# Minibinder design review: a bacterial ROK family protein

Target sequence: MSFFEVEYNKMANRCANRLSLKDKKDGLAVFAAINVKVERVDPIFEAYCREIAYLIYNVQAVIDMTRVVIGGGISAQEIVVQEIERQYQIILDALG

Starting binder: SPLPPVVMDERIARKFLRLVRRLKRQGNIMQIKLLIHWLNQALERNGFGEEYEKDVEDIEDLDEVVEAAEEIIEFMRKNGVKLSMVINLFGSQ

Modelled complex:
Amino acid sequence: MSFFEVEYNKMANRCANRLSLKDKKDGLAVFAAINVKVERVDPIFEAYCREIAYLIYNVQAVIDMTRVVIGGGISAQEIVVQEIERQYQIILDALG
Amino acid sequence: SPLPPVVMDERIARKFLRLVRRLKRQGNIMQIKLLIHWLNQALERNGFGEEYEKDVEDIEDLDEVVEAAEEIIEFMRKNGVKLSMVINLFGSQ
Repeated sequence: MSFFEVEYNKMANRCANRLSLKDKKDGLAVFAAINVKVERVDPIFEAYCREIAYLIYNVQAVIDMTRVVIGGGISAQEIVVQEIERQYQIILDALG
Repeated sequence: SPLPPVVMDERIARKFLRLVRRLKRQGNIMQIKLLIHWLNQALERNGFGEEYEKDVEDIEDLDEVVEAAEEIIEFMRKNGVKLSMVINLFGSQ
């Protein structure tokens, strides 16, 4: 399990705790709350995606990456990719 | 179609070292860890075994994580490791 996946799972567990879920491993309930932007979990999800977007920004500054593939051999959830892209655009607009 | 791979040569290594030093000044241990794990993925794709990767997940000391980043960059430079144009969040590909 990659460090990126470990950090994603930590983020999801924090969301489950903020939702007071009986099953802290109920990924569907966490994902559903993220999809509708539940106030107590949305900032946790955004912060994770912002860290990934910062990595992409920093690596892009060193090398010219023309394509970034997120999800590897496992299909990434569409909202994760969309939020990383949204955070990346925010960074670009702020820093250039 | 993919672009030609970027090689961790002296020029690229200097740029990554400047990035690591900037992150160190910011106290941003998480970004240095994320960078190291991206570099570990490049090592795997270039056929290097796990013994050359840096395992920094549980390190809390900023100076130790910075040293790990410097060591992996220098190793990659000496061996002409090709950098990935890909970041894999889930699984190793």

Every structure and outcome described here was predicted by a model, and none was measured in an experiment.

## The helices and the short strand

In trial 1, after L23N/Q31N/I87V, the binder was predicted to bind more loosely, so the starting sequence remained the working design. On binder helix 2, Q31 had hydrogen-bonded to target E51 and L55 and rested against Y54; the shorter asparagine bonded to N58 instead. On the binder's strand, V87 gained backbone pairing with target V69 and G71 but lost I56. Either shortening may have contributed.

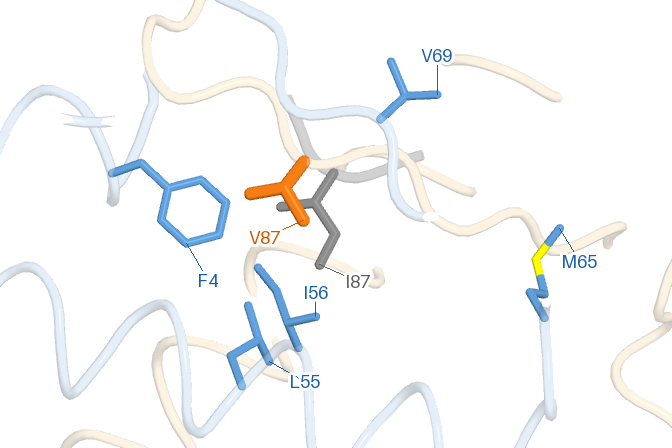
Binder mutation I87V near target F4, I56 and V69, with the old side chain gray, the new one orange and target residues blue. In every panel, a dashed line is a polar contact in that particular model; a bond that most other predictions lack is treated as absent in the text.

In trial 2, the L3Q/K15R variant was expected to bind about as well as the working design and was not kept. Binder loop residue Q3 hydrogen-bonded to target T66, and R15 on helix 1 to the backbone of target A61 and V62. These bonds may merely have replaced bonds to water.

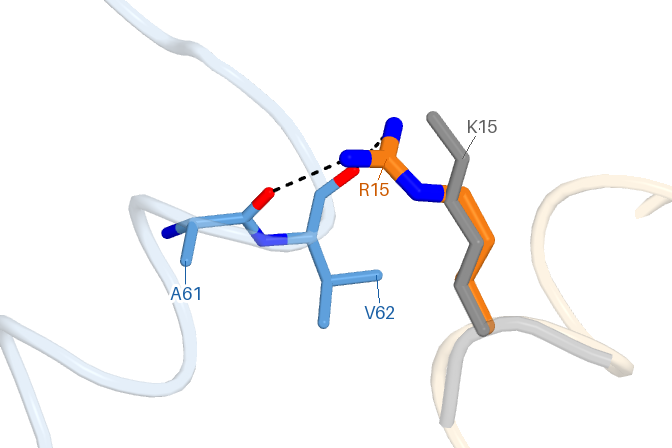
Binder mutation K15R beside target A61 and V62.

Trial 3 compared L19F/L23I/M85I with the working design, and the better predicted binder was the working design. Binder I23 reached target Y54, and loop residue I85 paired with the backbone of target V69. On helix 1, however, F19 lost the leucine's contact with target V62, suggesting that the rigid ring fitted less well.

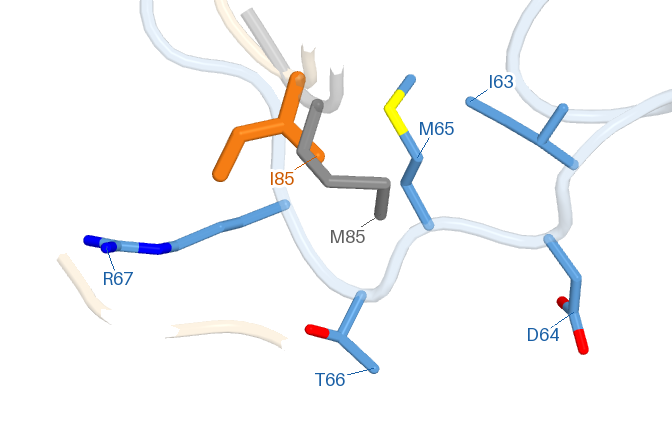
Binder mutation M85I near target I63, M65 and R67.

In trial 4, the helix 1 variant I12G/K15L/F16W was modelled as a far weaker binder. The pose shifted: binder positions 15 and 16 loosened their hold on target V62, while binder V6 and W38 lost target I63. A bulky tryptophan or a helix-destabilizing glycine could have been responsible.

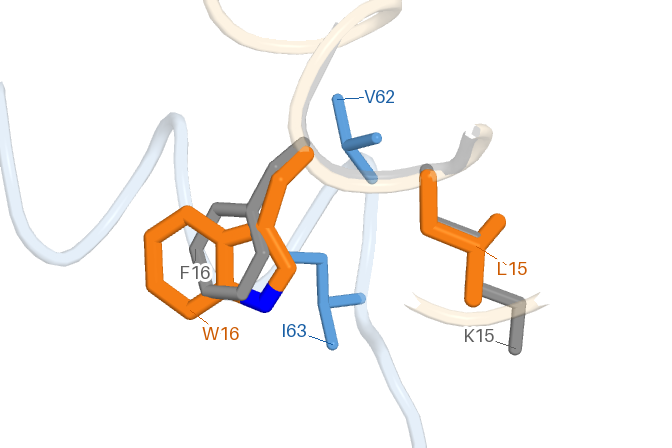
Binder mutations F16W and K15L at target V62 and I63, with the old binder laid onto the new pose.

Trial 5, I12V/F90I, left predicted binding as it was and was set aside. Binder position 12 still only grazed the target. In the binder's C-terminal loop, I90 kept the ring's contacts with target E5, Y8 and I74, so an aromatic group appeared unnecessary there.

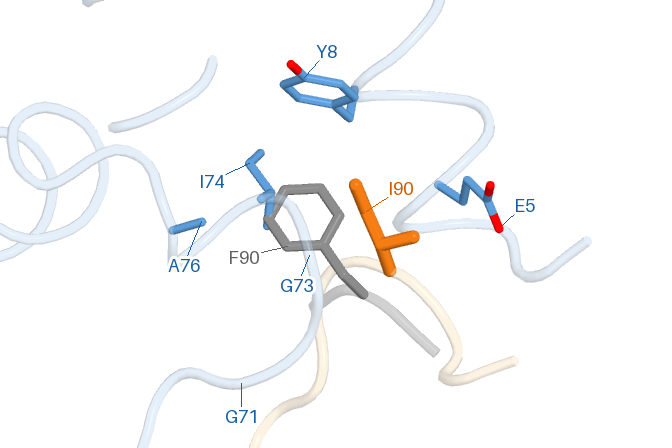
Binder mutation F90I among target E5, Y8 and I74.

## Helix 2 and the C-terminal segment

After R22S/L34Y/L35R in trial 6, the binder was predicted to bind far more loosely. Shortening binder R22 removed its hydrogen bond to target N58. On helix 2, Y34 added target E7 and I52 to its neighbors, and R35 lay against target N58 and V59. Crowding by the tyrosine, or a charge beside nonpolar V59, may have outweighed the added contact.

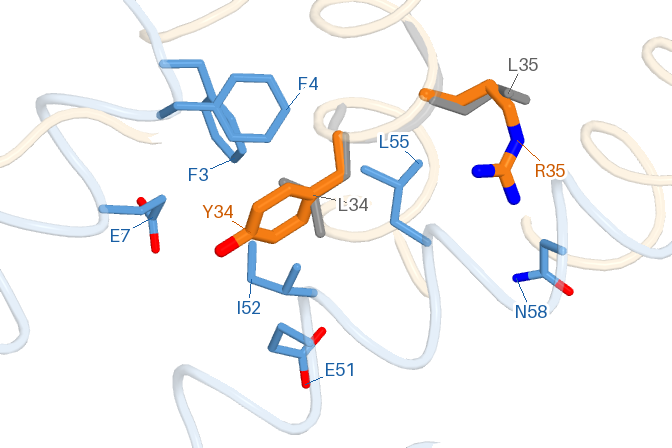
Binder mutations L34Y and L35R near target F3, F4, E51, L55 and N58.

The I87M/N88D/F90Y variant of trial 7 was expected to bind about as well as the working design and was not adopted. Binder M87 traded target F4 for L55 and paired with the backbone of V69 and G71. Binder Y90 kept target Y8 but exchanged E5 and I74 for G72 and A76, with no evident net benefit.

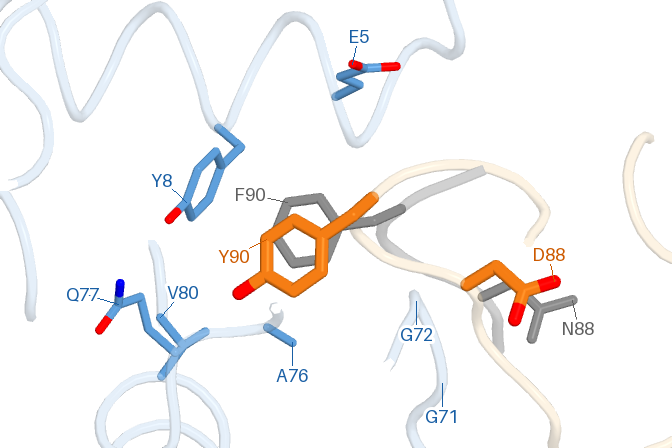
Binder mutations F90Y and N88D near target Y8, G71, G72 and A76.

Between the working design and L34K/L89V in trial 8, neither was the better predicted binder, so the design stood. Binder K34 kept the leucine's neighbors, presumably through its long aliphatic stem, and formed a salt bridge with target E7. Binder V89 lost target F4 and I52, gained Y48, and moved its backbone pairing from E5 to G71.

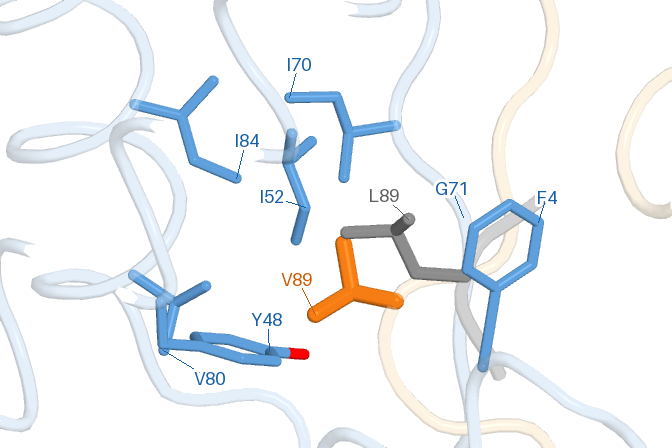
Binder mutation L89V among target F4, Y48, I52, I70 and G71.

In trial 9, L34M/M85G was computed to be an equally effective binder and was not retained. Binder M34 preserved the leucine's contacts and added target I52. Binder G85 gave up target M65 but paired with the backbone of V69, perhaps an even exchange.

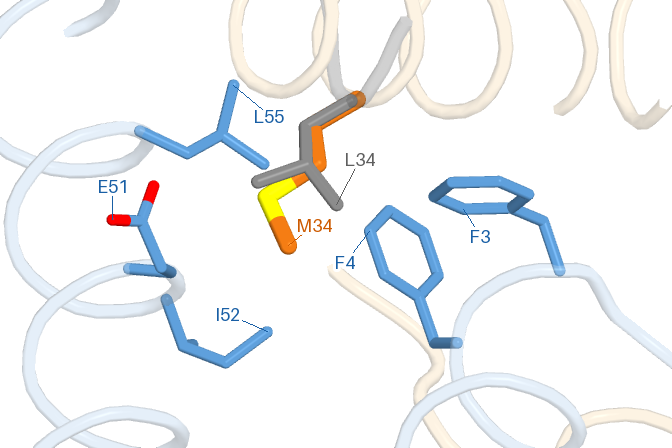
Binder mutation L34M against target F3, F4, I52 and L55.

## Helix 1 and the loops

Trial 10, I12L/L19G/L83P, greatly weakened predicted binding. Binder L12 and P83 settled against target V62 and I63, respectively, but G19 lost the leucine's hold on target N58 and V62. Glycine both removes nonpolar surface and loosens a helix, making it a plausible cause, though it was not tested alone.

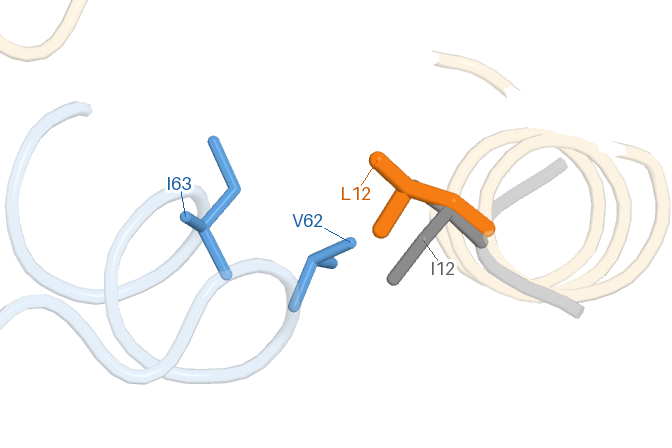
Binder mutation I12L beside target V62 and I63.

After V6L/R22V/E57L in trial 11, the binder was expected to bind as before, and the mutations were dropped. In the binder's loops, L6 still met target I63, while L57 touched target V6 as well as F3. Binder position 22 lost its hydrogen bond to target N58, suggesting that this bond was dispensable or readily offset.

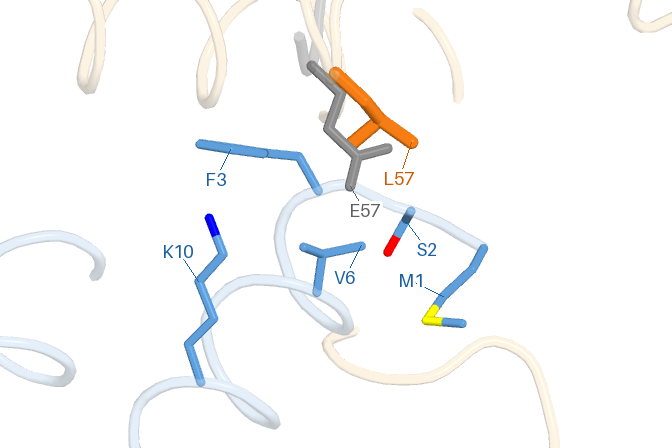
Binder mutation E57L near target F3 and V6.

## The face of helix 2

In trial 12, the H37E/W38Y variant was predicted to bind more avidly and became the working design. Binder E37 kept target F3 and F4 and also reached S2, while Y38 held target V59 but released I63. Nearby, binder V56 replaced E57 against target F3. Glutamate may have suited the target's N-terminal end, or the smaller ring may have seated better; the trial did not separate them.

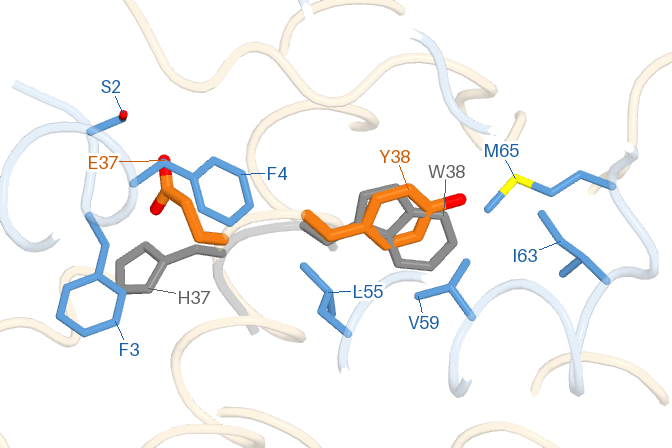
Binder mutations W38Y and H37E near target S2, F3, F4, V59 and I63.

Trial 13 set P5S/Q31L against this working design, and the better predicted binder was the variant, which was carried forward. Binder L31 exchanged the glutamine's hydrogen bonds for nonpolar contact with target Y54 and L55, plausibly a better match for those side chains. Binder S5 only brushed target M65, but its loop neighbors L3 and V6 gained target V69 and M65, so either mutation could have helped.

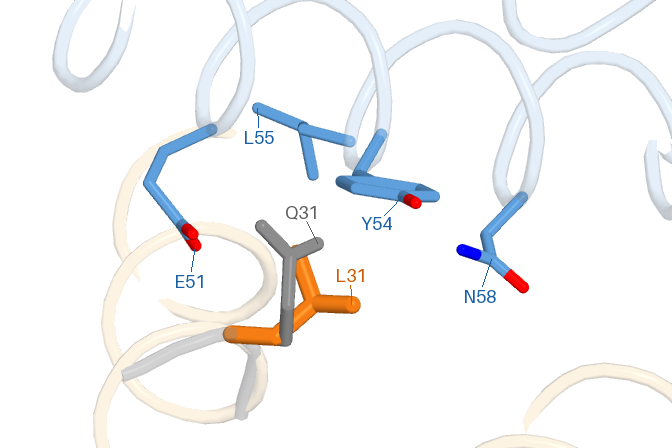
Binder mutation Q31L among target E51, Y54, L55 and N58.

In trial 14, R22L/E37F was a far weaker binder in the prediction. Binder L22 lost the hydrogen bond to target N58, while F37 touched the same target residues as the glutamate. Since trial 11 had tolerated losing that bond, suspicion fell on E37F, although its contacts did not explain the drop.

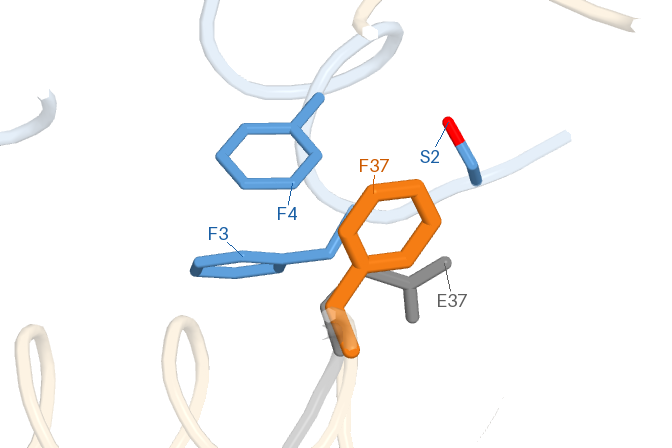
Binder mutation E37F beside target S2, F3 and F4.

## Helix 2 and the loops flanking the strand

Trial 15, K33G/M85Q, weakened modelled binding. In the working design, binder M85 by now nestled among target I56, V59, I63, M65 and V68; polar glutamine kept only M65 and the backbone pairing with V69. On helix 2, G33 largely withdrew from target F3. Both losses of nonpolar contact could have mattered.

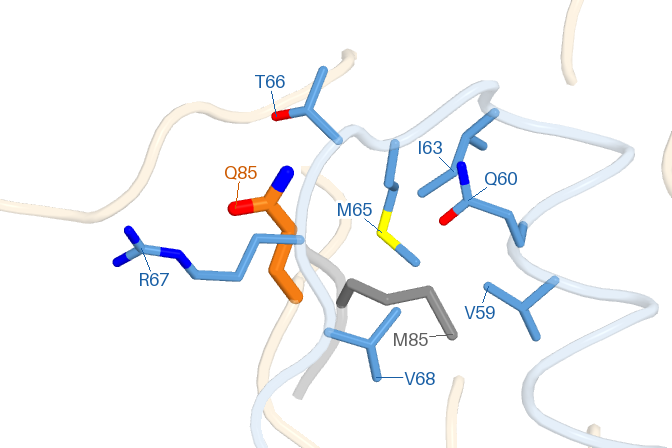
Binder mutation M85Q among target V59, I63, M65 and V68.

After M30L/E53Y/F90S in trial 16, the binder was predicted to bind tighter, and all three mutations entered the working design. On helix 2, L30 kept target F3 and E7 and added E51. Binder S90 replaced the ring's contacts at target E5, Y8 and G72 with a hydrogen bond to the G73 backbone, which a small hydroxyl-bearing side chain can approach closely. Binder Y53 made no lasting target contact, though an indirect effect remained possible.

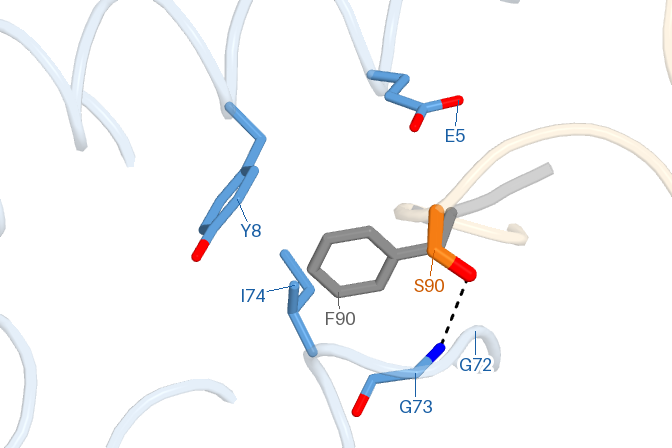
Binder mutation F90S near target E5, Y8, G72 and G73.

The L30R/M85G variant of trial 17 was expected to bind less avidly than the working design. Binder R30 formed salt bridges with target E7 and E51 but sat near the like charge of K10. Binder G85 kept its backbone pairing yet vacated the hydrophobic patch. M85G had been tolerated in trial 9, when the methionine was less engaged, so its cost may have depended on context.

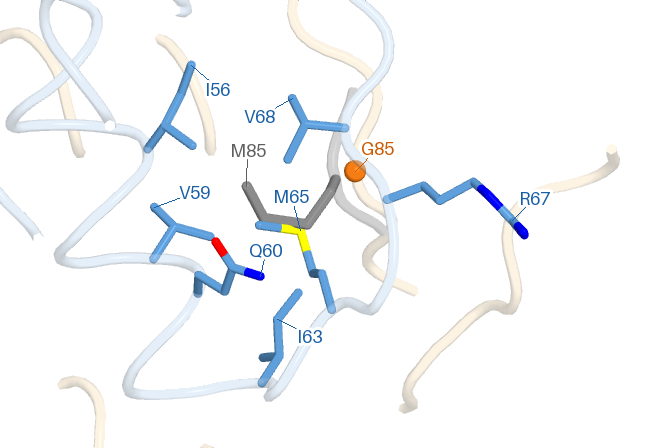
Binder mutation M85G among target I56, V59, I63, M65 and V68.

Of the working design and E37F/Y38F/S90F in trial 18, the better predicted binder was by far the working design. Binder F37 lost target S2, binder F38 lost target L55, and binder F90 gained broader contact at the expense of its hydrogen bond to target G73. E37F had now appeared in two large declines, though never alone.

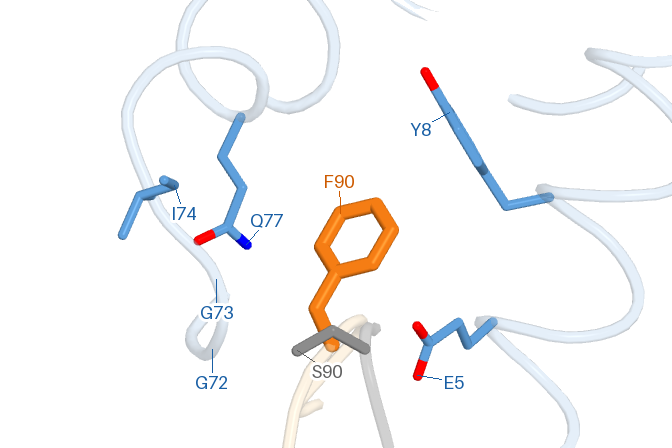
Binder mutation S90F near target E5, Y8, G73 and Q77.

In trial 19, Y38M/V56T was predicted to be an equally effective binder and was not taken up. Binder M38 kept target V59 and traded L55 for F4, while loop residue T56 let go of target F3. A flexible nonpolar chain apparently could stand in for the ring.

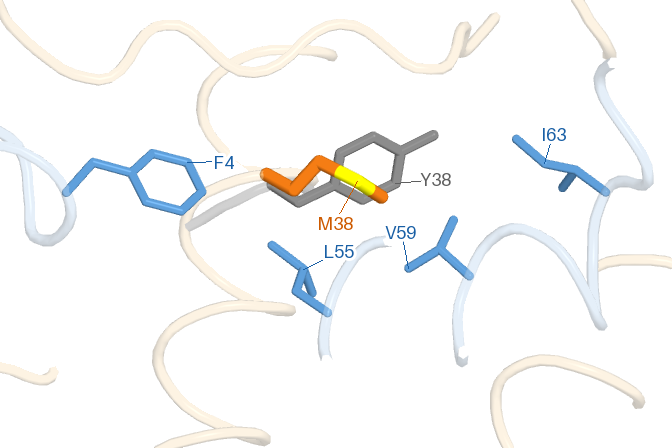
Binder mutation Y38M near target F4, L55 and V59.

## The assembled interface

The best design came from trial 16 and carried P5S/M30L/Q31L/H37E/W38Y/E53Y/F90S. It was predicted to bind far better than the start, with a confidently modelled interface.

Final binder: SPLPSVVMDERIARKFLRLVRRLKRQGNILLIKLLIEYLNQALERNGFGEEYYKDVEDIEDLDEVVEAAEEIIEFMRKNGVKLSMVINLSGSQ

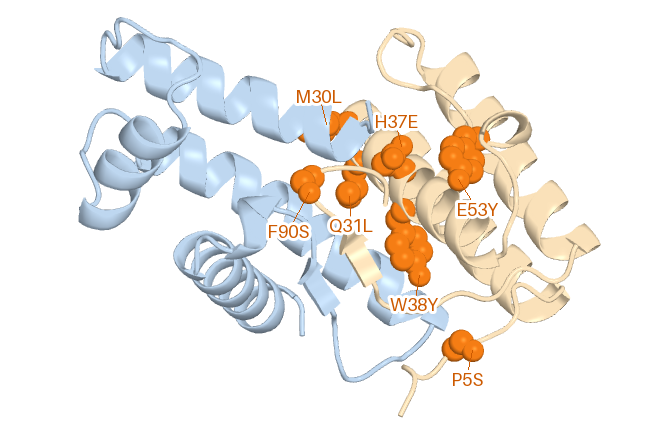
The whole final complex, with the target pale blue, the binder pale orange and side chains that differ from the start as orange spheres.

The predictions favored a largely nonpolar face on binder helix 2: leucines at 30, 31 and 34 covering target F3, F4, E51, Y54 and L55, and tyrosine or methionine at 38 against target V59. Position 34 also tolerated methionine or lysine, while the preferred designs had glutamate at 37 beside target S2. Around the binder's strand, they favored backbone pairing with target V69 and G71, methionine at 85 in the patch around target I56 and M65, aliphatic residues at 87 and 89, and a small polar serine at 90. On helix 1, binder K15, F16 and L19 covered target N58, V62 and I63.

Because mutations always came in groups, individual preferences remained inferences. The predictions argued against glycine in the contacting helices, larger rings at binder positions 16, 19 and 34, phenylalanine at 37, arginine at 30 or 35, and a polar or absent side chain at 85 once it occupied its patch. Extra hydrogen bonds and salt bridges were no reliable route to better predicted binding.